# Questions for a Nanobody Facing an Alkyl Sulfatase C-Terminal Domain

The target is the alkyl sulfatase C-terminal domain-containing protein from Paraglaciecola, or perhaps one domain of it: MKRASFISIDDEDVDLILSFALEDEALGVRSLILMRTPKFESLVIEEERGVRVSLEGQETDEEDSMLVRVTLSSKDIEIATMTGIYKVDLSKVGKAELDSVYPFLQKMNFDNKFEISHA

The starting binder is a nanobody, numbered, like the target, sequentially along the chain shown: QVQLQESGGGLVQAGGSLRLSCAASGSDEDPIFMGWYRQAPGKEREFVAAIIRPGFKIYADSVKGRFTISRDNAKNTVYLQMNSLKPEDTAVYYCAVVLKPNTDEMYWGQGTQVTVSS

Structure prediction before any mutation:
């Protein structure tokens, strides 16, 4: 399980971005990013809409990296995609940042594209 | 200011193929939308295909399975591979880009003509 040094939320005009700065022995930090840009999704069918998950330095196919499920607890978060699972230790993340995660995930999930569980 | 240059249009027989290119220059911004629209004579401009951030490829129903969009990020260039072309694909094809911070503004190329003869 990789530990996040901090998280970042960007709730800009068109972009919805949740980032975890994961501690990495070789790189210092690797970013795990959940991103969605709803403005243009009206141009595609419902099945093609959703949140993409990417890890810095890793190439993925668009379909293979779609978010399926998030399980959030007081100490970690599990991020399940169509091809894999990321488990992130949140013990270093401050309470204010942690308290913002669940509401933001709900905002990203305005049309129920993935499951959110609170443990 | 961003400048868009389309190329690759031309005359082709039905069933043939063409590959369109659009090179973007004059901006350091990473596009949140980069793709193609087309306009046939007497019709309104319509969406064809695009890549939207964070990497979704999106297609109009009329071109799915026949057209493929791709992007070379190093060259800031988007490509549209058009296969199994039909006379109804005849149109001027326009490259279109949306950049931050003015996300309500769409930048357009000058267009490239595609003509599909029967």
């Amino acid at each position: 399980m990789k530990r996040a040094s901090f998280i970042s939320i960007d709730d800009e005009d068109v972009d919805l971005i949740l980032s975890f700065a994961l501690e990495d022995e070789a790189l210092g930090v690797r970013s795990l990013i959940l991103m969605r840009t709803p403005k243009f999704e009206s141009l595609v069918i419902e099945e093609e809409r959703g949140v993409r998950v990417s890890l810095e330095g890793q190439e993925t196919d668009e379909e293979d990296s779609m978010l399926v499920r998030v399980t959030l607890s007081s100490k970690d978060i599990e991020i399940a995609t169509m091809t894999g699972i990321y488990k992130v230790d949140l013990s270093k993340v401050g309470k204010a940042e942690l308290d913002s995660v669940y509401p933001f995930l709900q905002k990203m999930n305005f049309d129920n594209k993935f499951e959110i569980s609170h443990a | 200011q961003v400048q868009l240059q389309e190329s690759g249009g031309g005359l082709v027989q039905a069933g043939g193929s063409l590959r369109l290119s659009c090179a973007a220059s004059g901006s350091d911004e990473d596009p949140i939308f980069m793709g193609w629209y087309r306009q046939a004579p007497g019709k309104e401009r319509e969406f064809v295909a695009a890549i939207i951030r964070p990497g979704f490829k999106i297609y109009a129903d009329s071109v799915k399975g026949r057209f493929t969009i791709s992007r070379d990020n190093a060259k800031n260039t988007v490509y549209l591979q058009m296969n199994s072309l039909k006379p109804e694909d005849t149109a001027v094809y326009y490259c279109a880009v949306v950049l931050k911070p003015n996300t309500d503004e769409m930048y357009w190329g000058q267009g490239t003509q595609v003509t599909v003869s029967s």

The structures here are computer predictions, and every verdict on binding is inferred from them; nothing was measured.

## Lys100 to Arg

Lys100 sits in the binder's CDR3 and forms a salt bridge with the target's Asp15. Arg is also positively charged, but larger. Does the exchange matter?

Prediction: it is harmless, with computed binding about level, and the reference keeps Lys100. Arg100 pairs with both Glu12 and Asp15 of the target. The likely reason for the small effect is that the positive charge facing this acidic stretch is preserved.

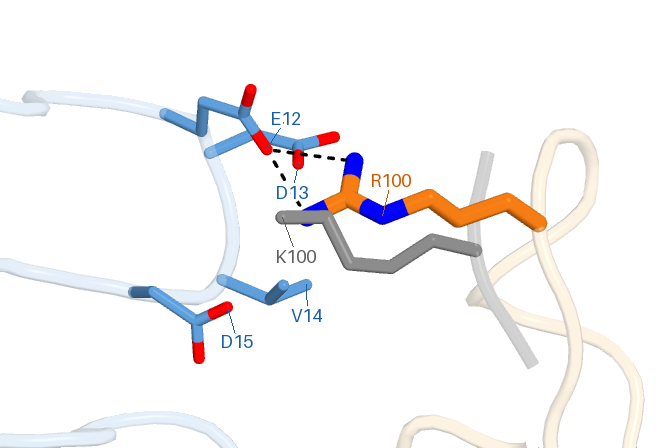
Close-up of Lys100 to Arg, old side chain gray, new one orange, with target residues Glu12, Asp13, Val14 and Asp15 in blue. Only one of the repeated predictions is pictured each time, with dashes for its possible hydrogen bonds; the text goes by what most predictions agree on, which may be fewer bonds.

## Ile32 to Gly with Arg53 to Leu

Ile32, in CDR1, rests against the target's Val14 and Phe40. Arg53, in CDR2, makes a salt bridge with Asp15. What happens when one position gives up its side chain and the other its charge?

Prediction: computed binding goes down by a large margin, and neither mutation is kept. The model no longer places the binder reliably, so no new contacts can be read. Losing a greasy side chain and a positive charge could each plausibly hurt, but this pair cannot say which matters more.

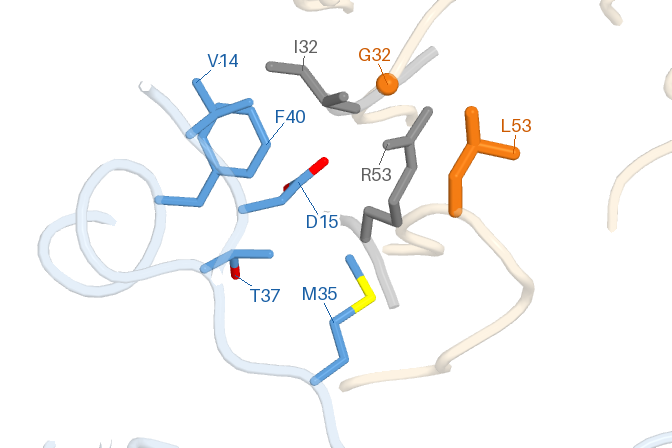
Close-up of Ile32 to Gly and Arg53 to Leu, with target residues Val14, Asp15, Met35, Thr37 and Phe40.

## Pro54 to Tyr with Lys100 to Arg

Pro54, in CDR2, touches the target's Met35. Lys100 again starts from its salt bridge with Asp15. What might a large aromatic ring do beside Met35, with Arg100 alongside?

Prediction: this variant outperforms the reference in silico by a wide margin, so Tyr54 and Arg100 both become part of the new reference. Tyr54 now lies against Ile17, Ile33 and Met35, all on target strands, while Arg100 pairs with Glu12 instead of Asp15. Nearby, Ile52 gains Met35 and Phe56 gains Val53, though Ile58 gives up Leu43. Since Arg100 alone made little difference, the larger, aromatic Tyr54 is the likelier source of the gain.

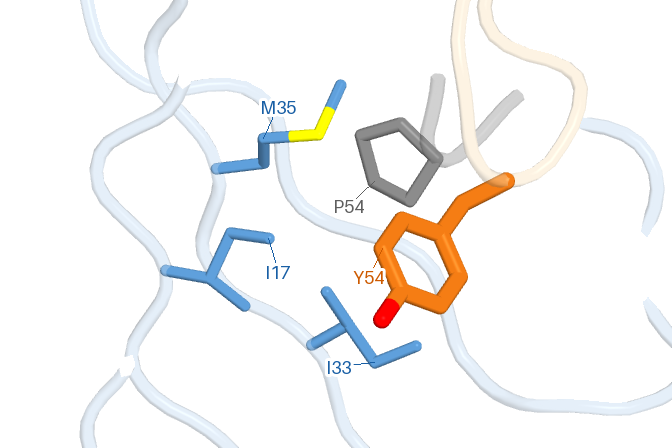
Close-up of Pro54 to Tyr, the old binder laid onto the new pose, with target residues Ile17, Ile33 and Met35.

## Arg53 to Lys

In the new reference, Arg53 holds its salt bridge with the target's Asp15 and also lies along Met35. Can Lys, with the same charge, stand in?

Prediction: the variant is predicted to bind worse, and Arg53 stays. Lys53 keeps both contacts, and the backbone of the binder's Lys57 even gains a hydrogen bond to the target's Arg52. Ile32, however, loses Val14. That lost greasy contact may contribute, but the contacts do not fully explain the drop.

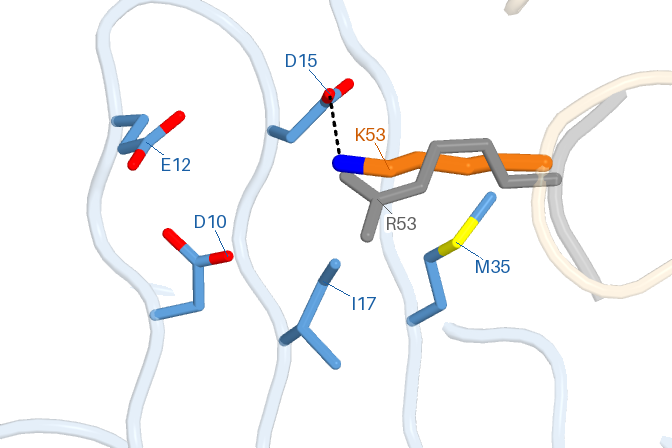
Close-up of Arg53 to Lys, with target residues Asp10, Glu12, Asp15, Ile17 and Met35.

## Phe33 to Thr with Lys57 to Arg

Phe33, in CDR1, presses on the target's Phe40 and Leu43. Lys57, in CDR2, only brushes Arg52 and Glu62. What follows if the ring becomes a small polar side chain while Lys57 becomes Arg?

Prediction: the pair is expected to reduce affinity greatly, and the reference is unchanged. No dependable pose emerges, so the new contacts are unknown. Thr is a poor substitute for a greasy ring, which makes it a reasonable suspect, but the two mutations are not separated here.

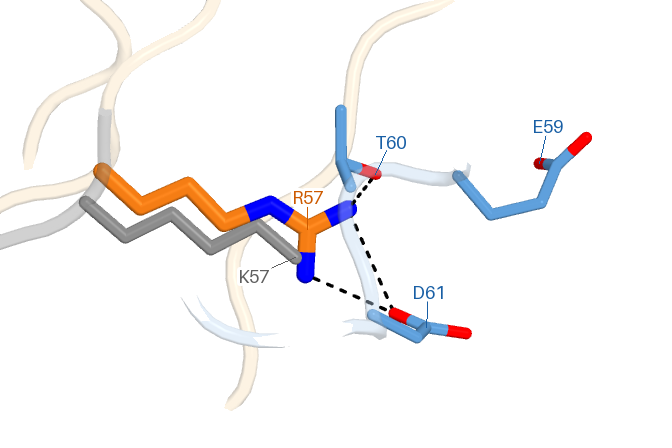
Close-up of Lys57 to Arg, with target residues Glu59, Thr60 and Asp61.

## Gly55 to Asp

Gly55 lies in CDR2 between two contacting neighbours, yet has no lasting contact with the target itself. Does adding a negative charge here change anything?

Prediction: the mutation looks harmless, leaving computed binding about where it was, and Gly55 remains. Asp55 finds no steady partner either, which probably explains the quiet result.

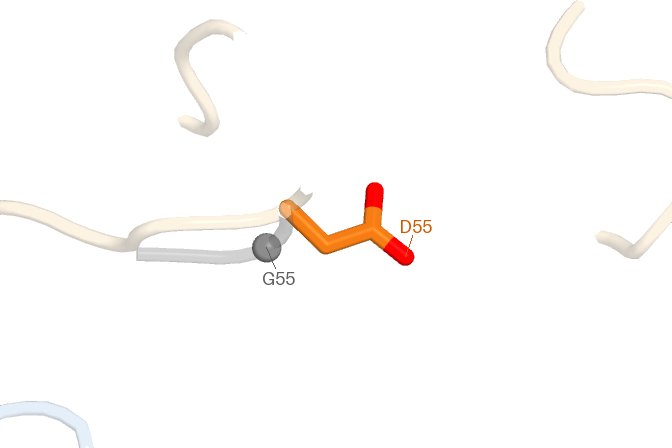
Close-up of Gly55 to Asp, with no target residue close enough to be drawn.

## Phe56 to Met

Phe56, in CDR2, covers the target's Met35, Arg52, Val53 and Ser54. Can a flexible, greasy, non-aromatic side chain do the same job?

Prediction: computed binding barely moves, and the reference keeps Phe56. Met56 holds Met35 and Arg52 but not Val53 or Ser54, while the binder's Val98 picks up Phe40. Perhaps that gain offsets part of the loss.

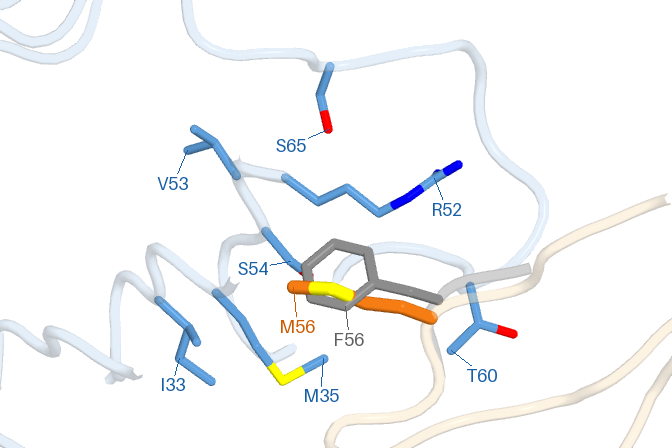
Close-up of Phe56 to Met, with target residues Ile33, Met35, Arg52, Val53, Ser54, Thr60 and Ser65.

## Lys57 to Glu with Asp104 to Arg

Lys57 lightly touches the target's Arg52 and Glu62. Asp104, in CDR3, forms a salt bridge with Lys39. What if both charges are reversed?

Prediction: the double variant underperforms in silico, and both original residues stay. Glu57 makes the same slight touches as before, whereas Arg104 merely grazes Lys39. Putting positive against positive there is a plausible cause, though the pair leaves each mutation's share open.

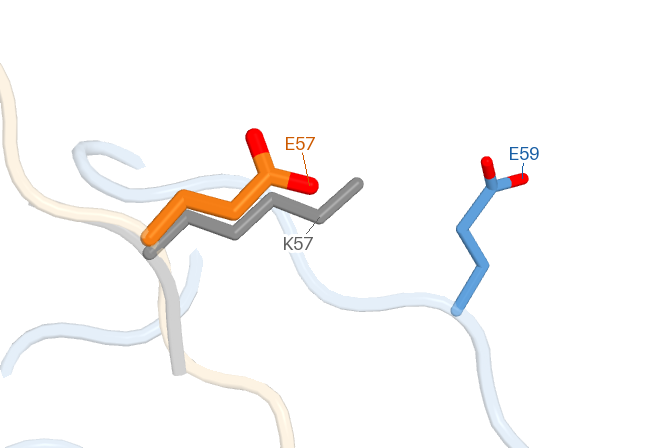
Close-up of Lys57 to Glu, with target residue Glu59.

## Phe33 to Tyr

Phe33 still sits against the target's Phe40 and Leu43. Tyr keeps the ring and adds one hydroxyl. Is that a small change at this spot?

Prediction: it is harmful, with a large fall in computed binding, so Phe33 stays. The model yields no trustworthy pose and hence no contacts to compare. The added polar group may be unwelcome against such greasy neighbours.

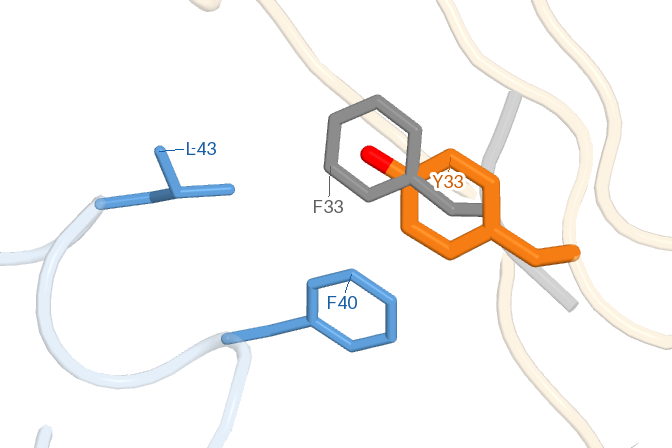
Close-up of Phe33 to Tyr, with target residues Phe40 and Leu43.

## Phe56 to Leu

Phe56 spans Met35, Arg52, Val53 and Ser54 of the target. Leu is greasy too, but smaller and without a ring. Is greasiness enough?

Prediction: computed binding goes down sharply, and Phe56 is retained. Leu56 reaches Met35 and Arg52, the same two residues Met56 kept. Lost bulk may matter, but these contacts do not show why Leu should fare so much worse than Met.

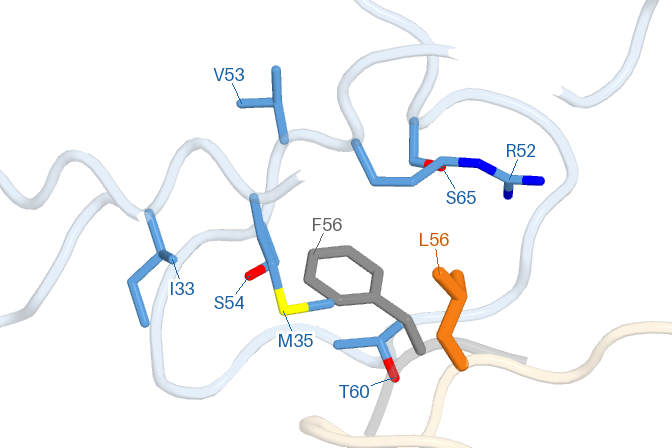
Close-up of Phe56 to Leu, with target residues Ile33, Met35, Arg52, Val53, Ser54, Thr60 and Ser65.

## Phe33 to Tyr with Asp104 to Glu

Phe33 contacts the target's Phe40 and Leu43, and Asp104 pairs with Lys39. Glu keeps the negative charge on a longer arm. How does Tyr33 fare in its company?

Prediction: the variant is predicted to bind far worse, and neither mutation is carried forward. Again the pose is too uncertain to read. Tyr33 alone gave a similarly large drop, so Glu104 evidently does not rescue it; its own effect stays hidden.

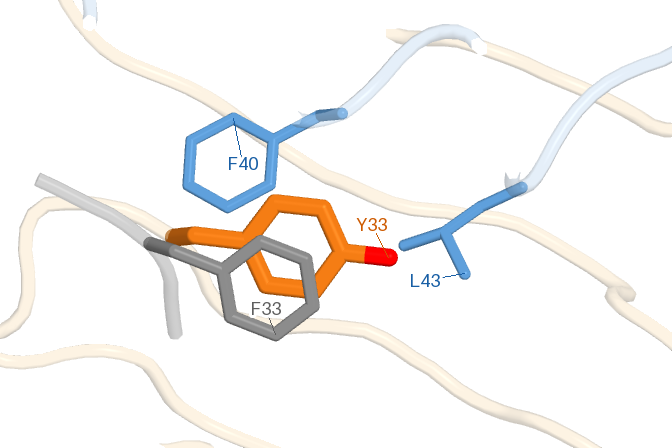
Close-up of Phe33 to Tyr, with target residues Phe40 and Leu43.

## Phe33 to Ile

The same Phe33 now gives way to Ile, which is greasy but not aromatic. Can it replace the ring against Phe40 and Leu43?

Prediction: a large loss of affinity is expected, and the reference holds on to Phe33. No contacts can be assigned with confidence. Ile avoids Tyr's polar group but lacks the broad, flat ring, which may be what this spot needs.

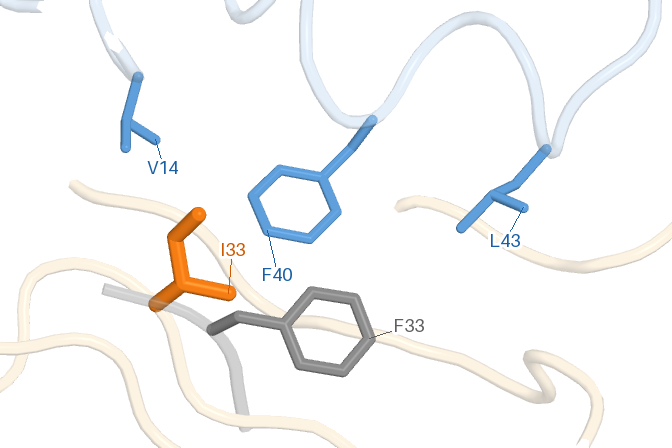
Close-up of Phe33 to Ile, with target residues Val14, Phe40 and Leu43.

## Ile32 to Phe

In the current reference, Ile32 rests on the target's Val14. Would a bigger, aromatic neighbour to Phe33 find more to hold?

Prediction: computed binding goes down, and Ile32 stays. Phe32 does touch more, namely Asp15, Thr37 and Phe40, and the backbone of the binder's Pro101 gains a hydrogen bond to Lys39. Yet Val14 is lost. The extra bulk may fit poorly, but the contact changes alone do not account for the result.

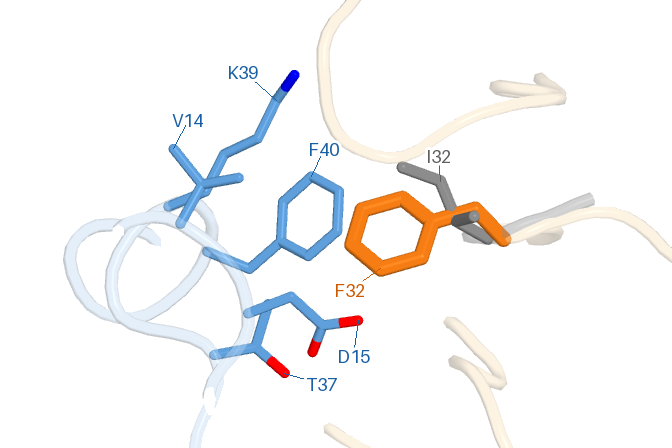
Close-up of Ile32 to Phe, with target residues Val14, Asp15, Thr37, Lys39 and Phe40.

## Ile52 to Leu

Ile52, in CDR2, lies against the target's Met35 and Phe40. Leu has the same size and greasiness but branches differently. Can so subtle a change register?

Prediction: it is helpful, a plain improvement, and Leu52 joins Tyr54 and Arg100 in the reference. Leu52 touches the same two residues. Around it, the binder's Lys57 gains a backbone hydrogen bond to Arg52 and contact with the target's Asp61, Val98 gains Phe40, and the binder's own Asp61 no longer crowds the like-charged Glu48. The altered shape may let the neighbours settle better.

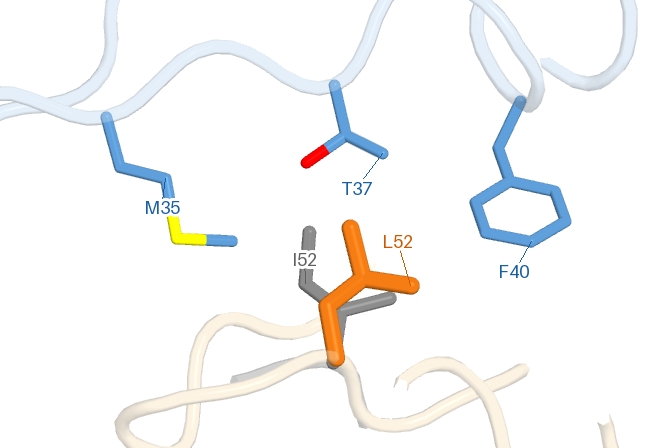
Close-up of Ile52 to Leu, with target residues Met35, Thr37 and Phe40.

## Ile58 to Leu

Ile58, at the end of CDR2, touches the target's Val44. Does the same exchange matter here?

Prediction: no real change is expected, and Ile58 remains. Leu58 keeps Val44, and a greasy side chain of equal size probably serves equally well.

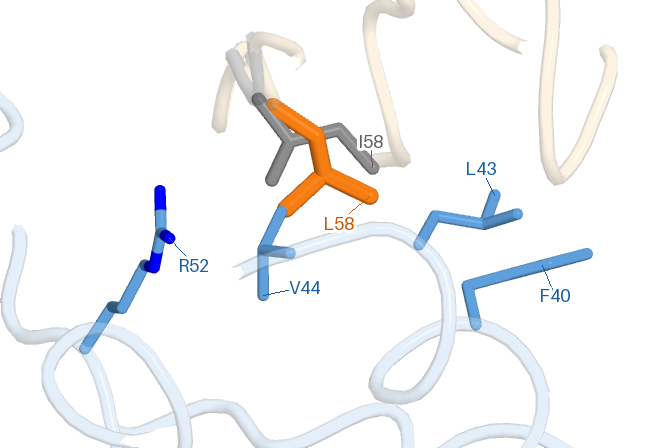
Close-up of Ile58 to Leu, with target residues Phe40, Leu43, Val44 and Arg52.

## Phe56 to Met, with Leu52 in place

With Leu52 present, Phe56 reaches Ile33, Met35, Arg52, Val53, Ser54 and Asp64 of the target. Does Met still manage in this new setting?

Prediction: this time the variant is predicted to bind worse, and Phe56 stays. Met56 retains only Met35 and Arg52. Leu52 loses Met35, Lys57 loses the target's Asp61, and the binder's Asp61 again nears Glu48. Phe56 had more contacts to lose here, which may be why the swap now costs something.

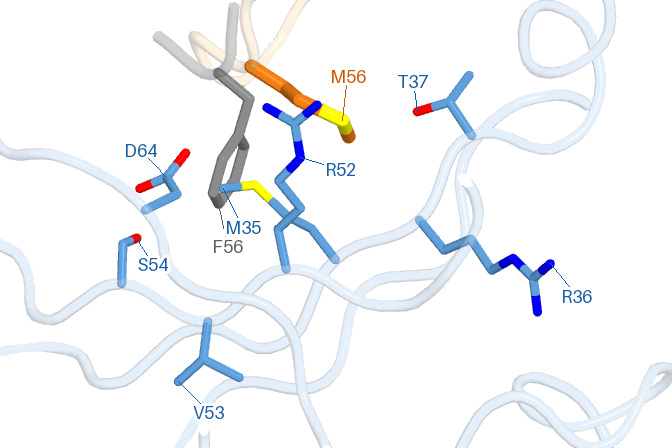
Close-up of Phe56 to Met, with target residues Met35, Arg36, Thr37, Arg52, Val53, Ser54 and Asp64.

## Tyr59 to Pro

Tyr59, just after Ile58, makes only faint contact with the target's Leu43, Val44 and Glu48. Is a residue this marginal free to become Pro?

Prediction: the mutation is expected to reduce affinity, and Tyr59 is kept. Pro59 has no lasting contact, and Arg53 loses Met35. Pro is rigid, so it may disturb the loop beyond its own position.

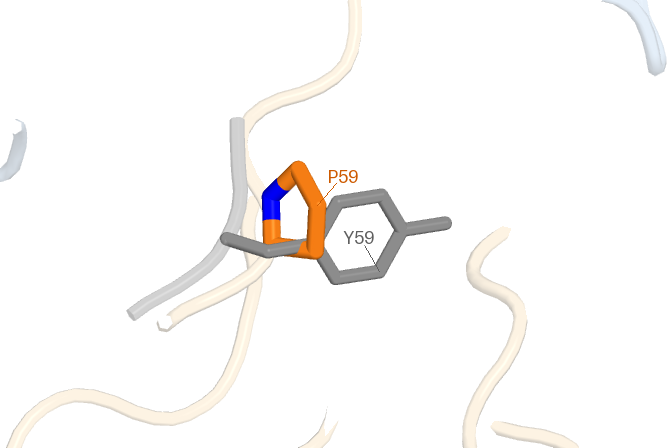
Close-up of Tyr59 to Pro, with no target residue close enough to be drawn.

## The design that remains

The last reference is the overall best, predicted to bind far better than the start. It carries Ile52 to Leu, Pro54 to Tyr and Lys100 to Arg: QVQLQESGGGLVQAGGSLRLSCAASGSDEDPIFMGWYRQAPGKEREFVAAILRYGFKIYADSVKGRFTISRDNAKNTVYLQMNSLKPEDTAVYYCAVVLRPNTDEMYWGQGTQVTVSS

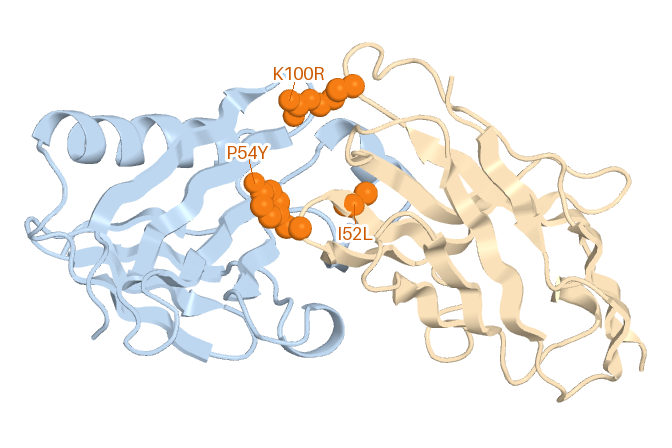
The whole final complex, target pale blue and binder pale orange, with the side chains that differ from the start, Leu52, Tyr54 and Arg100, as orange spheres.

## What this target wants from a binder

The predictions favor a greasy core ringed by charge. Position 33 wants Phe against Phe40 and Leu43: Tyr and Ile each cost a great deal, as did Thr in a pair. Position 32 favors Ile over Phe, position 52 favors Leu over Ile, and position 58 accepts either Ile or Leu.

Against the target's strands, a large aromatic Tyr at 54 looks valuable. Phe is the safest choice at 56, since Leu is heavily penalized and Met is tolerated only in one setting.

For charge, Arg at 53 facing Asp10 and Asp15 is preferred to Lys. An acid at 104 suits Lys39, though the evidence against reversing it comes from a pair. Position 100 accepts Lys or Arg, and position 55 tolerates Asp.

What the predictions advise against is adding polarity or losing the ring at 33, trimming 56 to Leu, and placing Pro at 59.